# Notebook: an antibody Fv on a fungal cytochrome b5 heme-binding domain

The surface covered by the binder is a small, strongly charged patch, with acidic side chains crowded along one helix, lysines around them, and a modest nonpolar area between. It belongs to a cytochrome b5 heme-binding domain-containing protein from Fungi. The binder is an antibody Fv, a paired heavy-chain and light-chain variable domain. Structures and outcomes alike were computed by a structure prediction model; no assay measured any of them.

Target sequence: MGKTFSAAEVNKHKSAESAWTIVDGGVYDVTEFLEDHPGGKKILLNSCGKDSSDSFWKFHSKKILTKTAAKMLIGSVEGQAKL

Starting design, heavy chain then light chain: VH: QVQLVQSGAEVKKPGSSVKVSCKASGGTDKYLKISWVRQAPGQGLEWMGWIILTLDVTNYAQKFQGRVIITADESSNTAYMELNSLKSEDTAVYYCAKMFRKRINVPTGTYDSYIDIWGQGTMVTVSS VL: DIVLTQTPLSLPVSLGDQASISCRSSQSLVDSYGNTNFHWYLQKPGQSPKLLIYKVSNRASGVPDRFSGSGSGTDFTLKISRVEAEDLGVYFCSQNLNGLRITFGAGTKLELK

Predicted structure:
Amino acid sequence: MGKTFSAAEVNKHKSAESAWTIVDGGVYDVTEFLEDHPGGKKILLNSCGKDSSDSFWKFHSKKILTKTAAKMLIGSVEGQAKL
Amino acid sequence: QVQLVQSGAEVKKPGSSVKVSCKASGGTDKYLKISWVRQAPGQGLEWMGWIILTLDVTNYAQKFQGRVIITADESSNTAYMELNSLKSEDTAVYYCAKMFRKRINVPTGTYDSYIDIWGQGTMVTVSS
Amino acid sequence: DIVLTQTPLSLPVSLGDQASISCRSSQSLVDSYGNTNFHWYLQKPGQSPKLLIYKVSNRASGVPDRFSGSGSGTDFTLKISRVEAEDLGVYFCSQNLNGLRITFGAGTKLELK
């Protein structure tokens, strides 16, 4: 994905209407996944609008990021071109 | 319209495993969600778990946690349910079922989600 | 898990009768957005279950209007205004309040007297 977003832009997306999160520099649109998140809608939503890398890795394997979350990737955060 | 076709009946010995397949045809769901539900002879319906095929995300009923493994092959649009350490009380018809999933309220992110289409069922008999 | 209790478990009828089946939930099935995640399924003899009514009162495609669902919160009712032979079978209520876990009632067998 070539598109980048500021942290401020990502911070606008922390509601059930539009929910984004950052994991290792990647920006993921999880809006349509909220209802199906096995850990709960509220928990996932509370991680949106910000960098959730630490929380993500406490509970998920690399396979979750590269397989499941990859389907929701929309770009990267400014100042972190990779991760 | 989506159709679900399951693998054929199986006879198994106690202690073994069974893997039932469920092929979905038709439909264009971005997040195809398949539940597995079983019904012992003369008994009611018992939900076992679901999978979202493209995401490989699963959720299991507590009763089956640790004994059931639900997987999918996205390229063939097929879900699988594997039940391990079979006992005679696992004798049942095993159904796969497609879950309807449609966003009904954009601001709240609320979805309708319920079972709407059932496969034909697979009889699994566990006997010595 | 949420427990659904159906009554009666067996409902003998004559063709043409009105029938009523109840389902009670161990907790409210209304989510935080006001949606009620409660459904009815019919399993005719020798067949897979089929969706009959979704979200309390909405008839699935092809379901005749003699079927009606009602209820709120924890108490739900399925009514058949005039039972026909094709209506015989086992009726299951179901819930999926969180979208994550599903439970079913024990079933009500609608059968001829």
């Amino acid at each position: 994905m070539g598109k980048t977003f500021s942290a401020a832009e990502v911070n606008k997306h922390k509601s059930a209407e539009s929910a984004w999160t950052i994991v290792d520099g990647g920006v993921y649109d999880v809006t349509e996944f909220l209802e199906d998140h096995p850990g709960g809608k509220k928990i996932l939503l509370n991680s949106c609008g910000k960098d959730s890398s630490d929380s993500f890795w406490k509970f998920h394997s690399k396979k979750i990021l590269t397989k499941t979350a990859a389907k929701m990737l929309i770009g990267s955060v400014e100042g972190q071109a990779k991760l | 319209q989506v159709q679900l076709v399951q693998s054929g009946a199986e006879v198994k010995k106690p202690g073994s495993s069974v893997k039932v397949s469920c092929k979905a045809s038709g439909g264009t769901d971005k997040y195809l969600k398949i539940s597995w539900v079983r019904q012992a002879p003369g008994q009611g319906l018992e939900w076992m778990g679901w999978i979202i095929l493209t995401l490989d995300v699963t959720n299991y009923a507590q009763k089956f946690q640790g004994r059931v493994i639900i997987t999918a092959d996205e390229s063939s649009n097929t879900a699988y349910m594997e039940l391990n350490s079979l006992k005679s009380e696992d004798t049942a018809v095993y159904y796969c079922a497609k879950m309807f999933r449609k966003r009904i309220n954009v601001p709240t992110g609320t979805y309708d989600s319920y079972i709407d289409i059932w496969g034909q069922g697979t009889m699994v008999t566990v006997s010595s | 898990d949420i427990v659904l209790t159906q009554t009666p478990l067996s409902l003998p009828v004559s063709l043409g009768d009105q029938a009523s089946i109840s389902c009670r939930s161990s907790q409210s099935l209304v989510d935080s957005y006001g949606n009620t995640n409660f459904h009815w399924y019919l399993q005719k003899p020798g067949q897979s279950p089929k969706l009959l009514i979704y979200k309390v009162s909405n008839r699935a495609s092809g379901v005749p209007d003699r079927f009606s669902g009602s209820g709120s919160g924890t108490d739900f009712t399925l009514k058949i205004s005039r039972v026909e032979a094709e209506d015989l079978g086992v009726y299951f209520c179901s819930q999926n309040l969180n979208g994550l876990r599903i439970t079913f009632g024990a079933g009500t067998k609608l059968e001829l007297k």

Numbering ran sequentially along each chain as shown, not by an antibody scheme.

In the starting model, the target's acidic group was E32, E35 and D36. Heavy-chain K30 formed a salt bridge with E32, and heavy-chain K33 and R101 formed salt bridges with D36. Heavy-chain L55 and V57 covered the nonpolar area, resting on target F33, with K71 beside L55 and P38 and T68 beside V57. Heavy-chain R103 reached target A16 and E17. The light chain contributed Y33, at target K41, and L100, against target D36 and P38. This was the first working design.

## 1. Heavy-chain R to G at position 103

Swapped into the working design, the heavy-chain R to G at position 103 change was predicted to impair binding to the target. R103 sits in CDR-H3, where its side chain hydrogen-bonded to the backbone of target A16 and E17. G has no side chain to make those bonds, and the mutant's model did not settle into a trustworthy position. Losing this polar reach probably explains the drop. The working design stayed as it was.

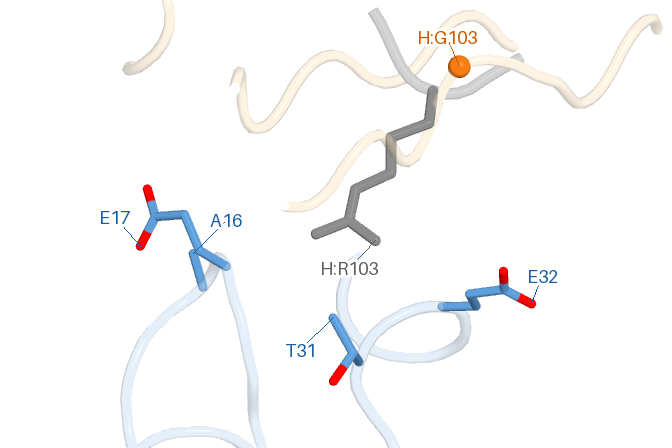
Heavy-chain R to G at position 103, with the old side chain in gray, the new residue in orange and target residues A16, E17, T31 and E32 in blue. Dashes in these pictures mark polar contacts in a single prediction; the description keeps to bonds found in a majority of the models.

## 2. Heavy-chain G to R at position 109 with light-chain Y to R at position 33

The complex between the target and the mutant carrying both changes was predicted to bind less tightly than the working design. Heavy-chain G109, in CDR-H3, had only grazed target A16, E35 and K41. Light-chain Y33, in CDR-L1, had hydrogen-bonded to K41 and lain against it. Neither new R could be placed reliably. Both changes brought positive charge close to a target lysine, so repulsion is a plausible cause, but the pair does not show which R did the harm. Neither change was kept.

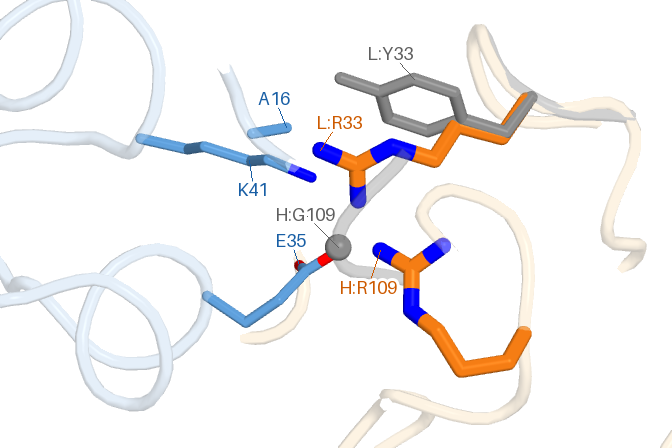
Heavy-chain G to R at position 109 and light-chain Y to R at position 33, laid onto the earlier design's pose, with target residues A16, E35 and K41.

## 3. Heavy-chain P to S at position 107

Grafting heavy-chain P to S at position 107 onto the working design was predicted to leave its grip on the target about the same. P107, in CDR-H3, made only light contact with target A16 and E17, and S107 did likewise. With so little resting on this side chain, a small polar replacement probably had little to disturb. The working design was not changed.

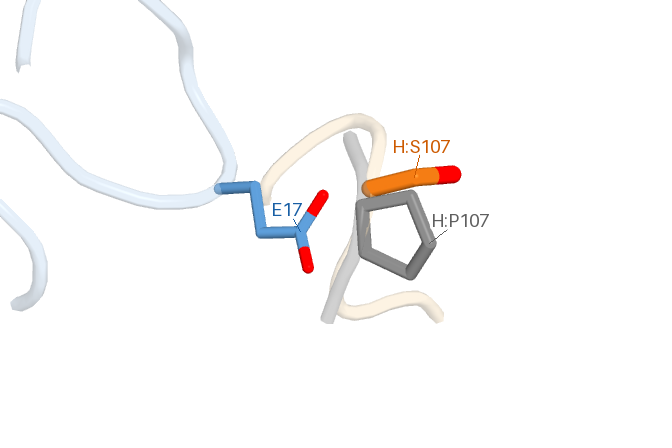
Heavy-chain P to S at position 107, with target residue E17.

## 4. Heavy-chain L to S at position 55 with V to D at position 57

Mutation: heavy-chain L to S at position 55 with V to D at position 57 | predicted binding call: far weaker than the working design. Both residues belong to CDR-H2. L55 had covered target F33 and K71, while its backbone hydrogen-bonded to T68. V57 had rested on F33, P38 and T68. The mutant gave no dependable placement for either new residue. Swapping two nonpolar side chains for a small polar one and a charged one likely stripped the cover from F33, though the pair cannot divide the blame. Both changes were dropped.

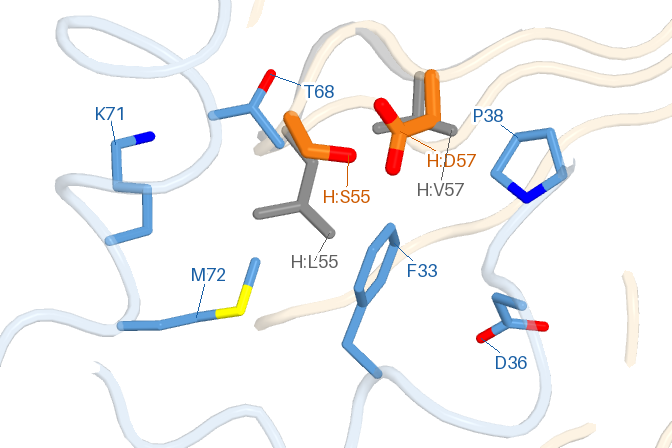
Heavy-chain V to D at position 57 and L to S at position 55, laid onto the earlier design's pose, with target residues F33, D36, P38, T68, K71 and M72.

## 5. Heavy-chain Y to S at position 31 with T to V at position 108

Heavy-chain Y to S at position 31 with T to V at position 108 vs. the working design (predicted binding): advantage to the working design. Y31, in CDR-H1, had lain against target E32. T108, in CDR-H3, had hydrogen-bonded to K41 through its backbone, a bond that does not depend directly on the side chain. The model gave no reliable position for S31 or V108. Loss of the broad aromatic ring at position 31 may have mattered, but the two changes were never separated. The working design carried on without them.

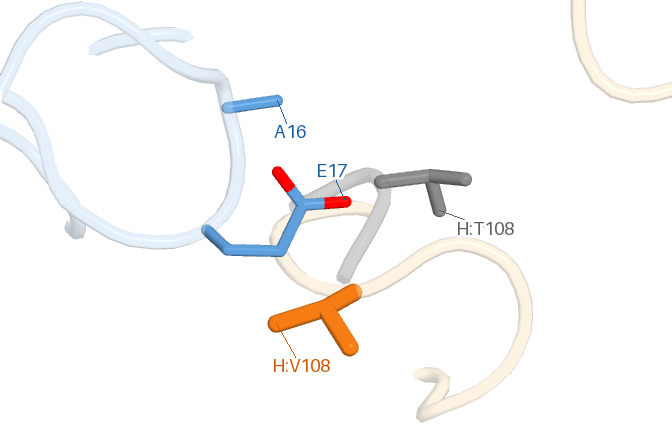
Heavy-chain T to V at position 108, with target residues A16 and E17.

## 6. Heavy-chain V to I at position 57

In the modelled complex with the target, the heavy-chain V to I at position 57 mutant was predicted to bind far less favorably than the working design. V57 had rested on target F33, P38 and T68. I is just as nonpolar and only slightly larger, yet the mutant could not be placed with confidence. A tight fit with no room for extra bulk is one possible reading; the contacts alone do not explain so large a loss. V57 was retained.

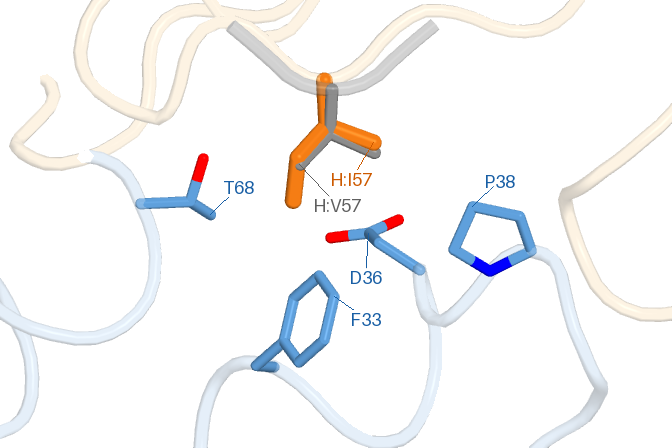
Heavy-chain V to I at position 57, with target residues F33, D36, P38 and T68.

## 7. Light-chain G to S at position 99

Swapped into the working design, the light-chain G to S at position 99 change was predicted to boost binding to the target. G99, in CDR-L3, had made no lasting contact with the target. The side chain of S99 hydrogen-bonded to the backbone of target E35. Heavy-chain R101 no longer lay against D36, but that loss did not cancel the gain. A small polar side chain probably helped by adding a bond where there had been none. S99 was carried forward into the working design.

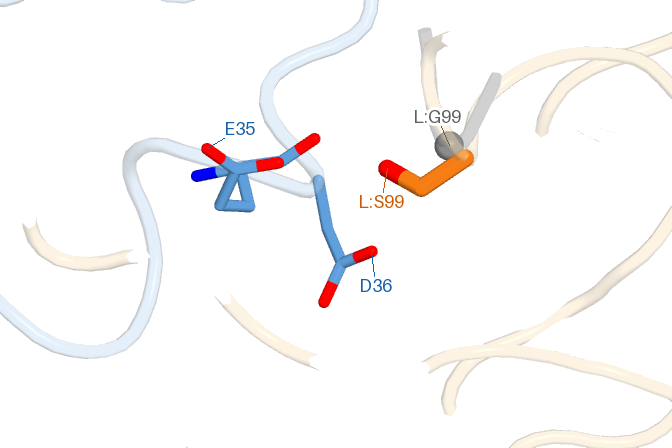
Light-chain G to S at position 99, with target residues E35 and D36.

## 8. Heavy-chain L to Y at position 55 with light-chain L to I at position 100

The complex between the target and the mutant carrying both changes was predicted to bind less tightly than the working design. Heavy-chain Y55 kept L55's contacts with target F33 and K71 and its backbone bond to T68, and also reached M72. Light-chain L100, in CDR-L3, had rested on D36 and P38; I100 merely skimmed H37 and P38. Elsewhere, heavy-chain K30 lost its salt bridge with E32 and W50 its contact with D36, while heavy-chain Y31 and Y111 gained hydrogen bonds to D36 and E32. The poorer fit of the differently branched I100 may have contributed, but the pair leaves that open. Neither change was kept.

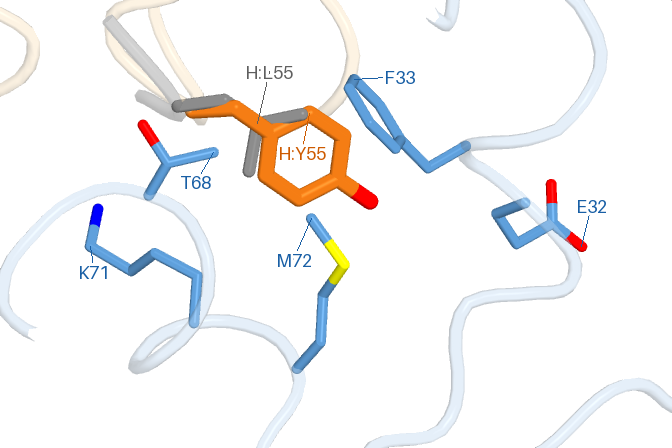
Heavy-chain L to Y at position 55, with target residues E32, F33, T68, K71 and M72.

## 9. Heavy-chain D to Q at position 56

Grafting heavy-chain D to Q at position 56 onto the working design was predicted to leave its grip on the target about the same. D56, in CDR-H2, had formed a salt bridge with target K67. Q56 carries no charge and made only slight contact with T68, while neighboring V57 lost its contact with T68. The salt bridge probably contributed little overall. D56 remained.

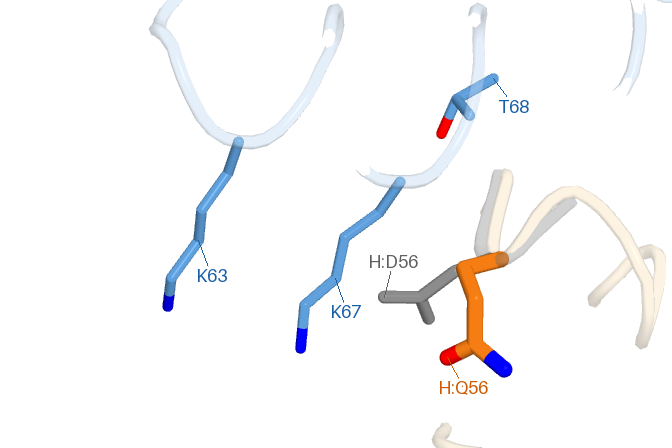
Heavy-chain D to Q at position 56, with target residues K63, K67 and T68.

## 10. Heavy-chain K to T at position 30

Mutation: heavy-chain K to T at position 30 | predicted binding call: about unchanged relative to the working design. K30, in CDR-H1, had formed a salt bridge with target E32; T30 made no lasting contact. In the mutant's model, heavy-chain R101 formed a salt bridge with E32 instead, and Y31 lay against D36 and hydrogen-bonded to it. These new contacts may have offset the lost charge pair. K30 stayed in the working design.

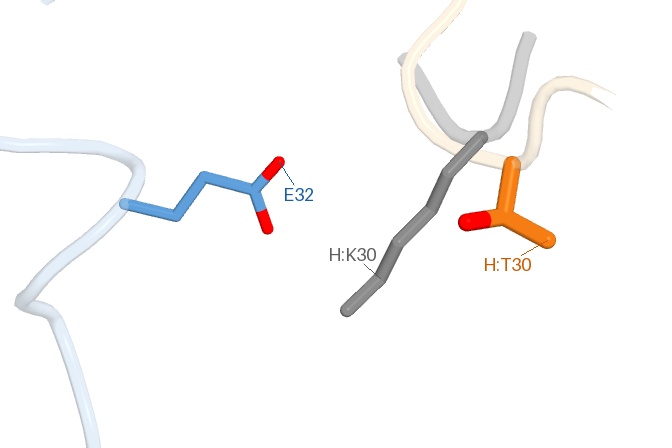
Heavy-chain K to T at position 30, with target residue E32.

## 11. Light-chain N to D at position 98

Light-chain N to D at position 98 vs. the working design (predicted binding): close to a tie. N98, in CDR-L3, had only slight contact with target E35, and so did D98. Negative charge near an acidic residue would usually be unwelcome, but the contact was probably too slight for it to matter. N98 was kept.

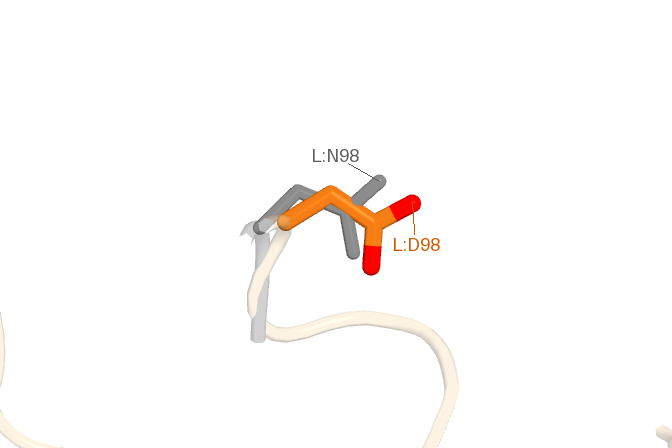
Light-chain N to D at position 98, where no target residue is close enough to be drawn.

## 12. Heavy-chain I to L at position 52

In the modelled complex with the target, the heavy-chain I to L at position 52 mutant was predicted to bind about as favorably as the working design. I52, in CDR-H2, had lain against target D36, and L52 did the same. Nearby, L55 gained contact with M72, V57 lost contact with T68, and K30 lost its salt bridge with E32. Two nonpolar side chains of equal size were probably interchangeable here. I52 was left in place.

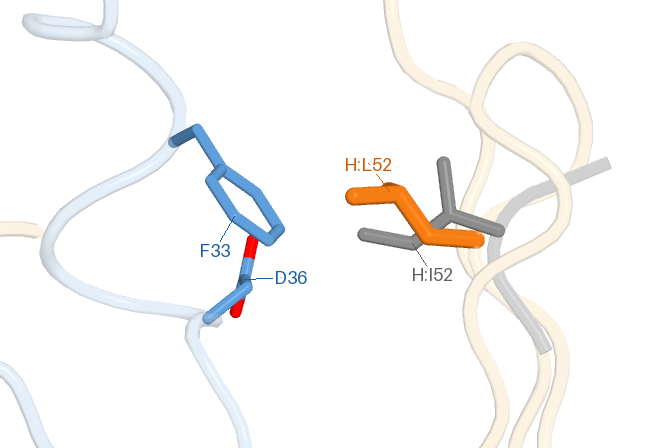
Heavy-chain I to L at position 52, with target residues F33 and D36.

## 13. Light-chain L to E at position 100

Swapped into the working design, the light-chain L to E at position 100 change was predicted to impair binding to the target severely. L100 had rested on target D36 and P38. E100 had no reliable position in the mutant's model. The change replaced a nonpolar side chain with a negative one beside acidic D36, so repulsion and lost nonpolar contact are both likely contributors. L100 was retained.

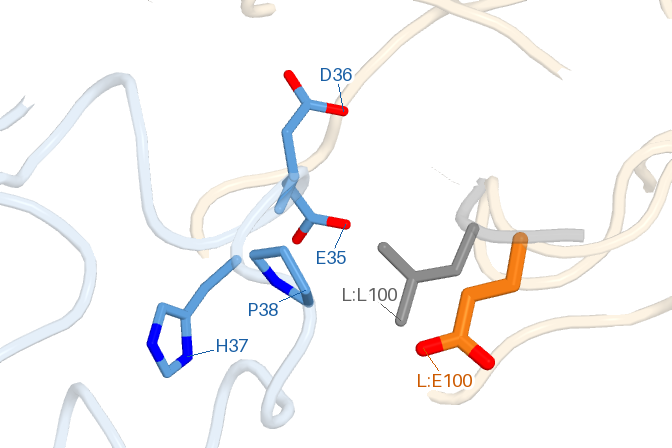
Light-chain L to E at position 100, with target residues E35, D36, H37 and P38.

## 14. Heavy-chain P to R at position 107 with S to R at position 113

The complex between the target and the mutant carrying both changes was predicted to bind more tightly than the working design. Both positions are in CDR-H3. P107 had shared a backbone-to-backbone hydrogen bond with target E17, while R107 only touched A16 and E17 lightly. S113 had made no lasting contact; R113 formed a salt bridge with E35. Heavy-chain R101 also gained a salt bridge with E32 as K30 lost its own, and Y31 lay against D36 and hydrogen-bonded to it. Added positive charge facing an acidic patch probably helped, though the two R residues were not tested apart. Both were carried forward, alongside S99.

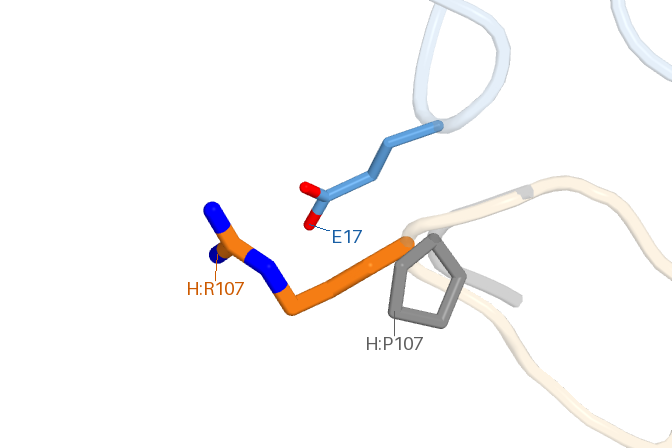
Heavy-chain P to R at position 107, with target residue E17.

## 15. Light-chain Y to N at position 33

Grafting light-chain Y to N at position 33 onto the working design was predicted to leave its grip on the target about the same. Y33 had hydrogen-bonded to target K41, and N33 made no lasting contact. The backbone bonds from heavy-chain T108 and G109 to K41 also disappeared. Contacts to K41 therefore seemed to add little to the predicted binding. Y33 stayed.

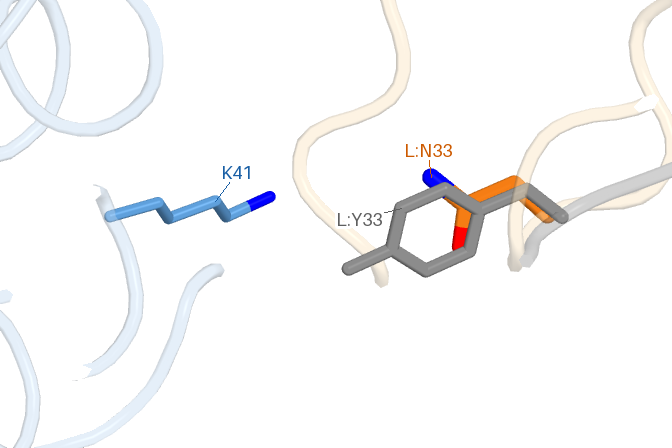
Light-chain Y to N at position 33, with target residue K41.

## The design at the close

The best design overall was the mutant from entry 14. It differed from the start by light-chain G to S at position 99 and heavy-chain P to R at position 107 and S to R at position 113. It was predicted to bind far better than the starting design, with moderate confidence in its modelled interface.

Final design, heavy chain then light chain: VH: QVQLVQSGAEVKKPGSSVKVSCKASGGTDKYLKISWVRQAPGQGLEWMGWIILTLDVTNYAQKFQGRVIITADESSNTAYMELNSLKSEDTAVYYCAKMFRKRINVRTGTYDRYIDIWGQGTMVTVSS VL: DIVLTQTPLSLPVSLGDQASISCRSSQSLVDSYGNTNFHWYLQKPGQSPKLLIYKVSNRASGVPDRFSGSGSGTDFTLKISRVEAEDLGVYFCSQNLNSLRITFGAGTKLELK

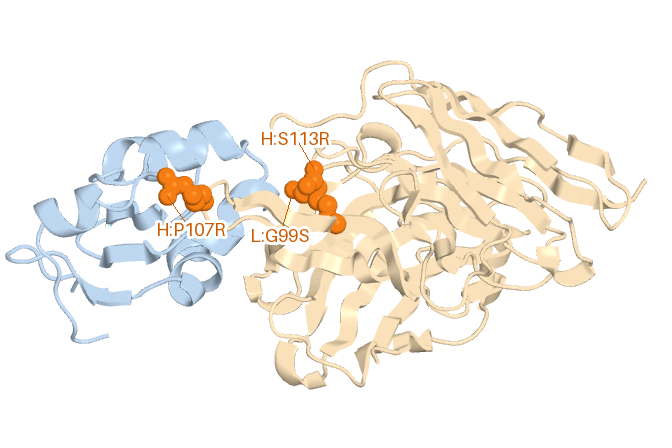
The whole final complex, with the target in pale blue, the binder in pale orange and the side chains that differ from the start as orange spheres.

## What this target wants from a binder

The predictions favor positive charge facing the target's acidic group, E32, E35 and D36. In the final model, heavy-chain K33, R101 and R113 supplied it. R113 arrived together with R107, so its own share is unknown. Position 30 did not need its K. Heavy-chain R103 deserves to be kept for its side-chain bonds to the backbone of A16 and E17, since G there was predicted to be worse.

Over F33, P38 and T68, the predictions favor V at heavy-chain position 57: I failed alone, and D failed alongside a second change. A nonpolar residue at heavy-chain position 55 looks sensible, but both changes there were tested in pairs. Heavy-chain position 52 accepted either I or L. On the light chain, L100 should stay nonpolar. E was predicted to be very damaging, and I was part of a weaker pair.

A small polar residue suits light-chain position 99, where S gained a bond to the backbone of E35. Contacts with the lysines seem less valuable: losing the D56 salt bridge to K67, or the Y33 bond to K41, cost little in the predictions. Adding positive charge near K41 is still best avoided, although that warning rests on two R changes made together. Keeping heavy-chain Y31 is prudent for a similar reason, since its replacement by S was tested only alongside a change at position 108.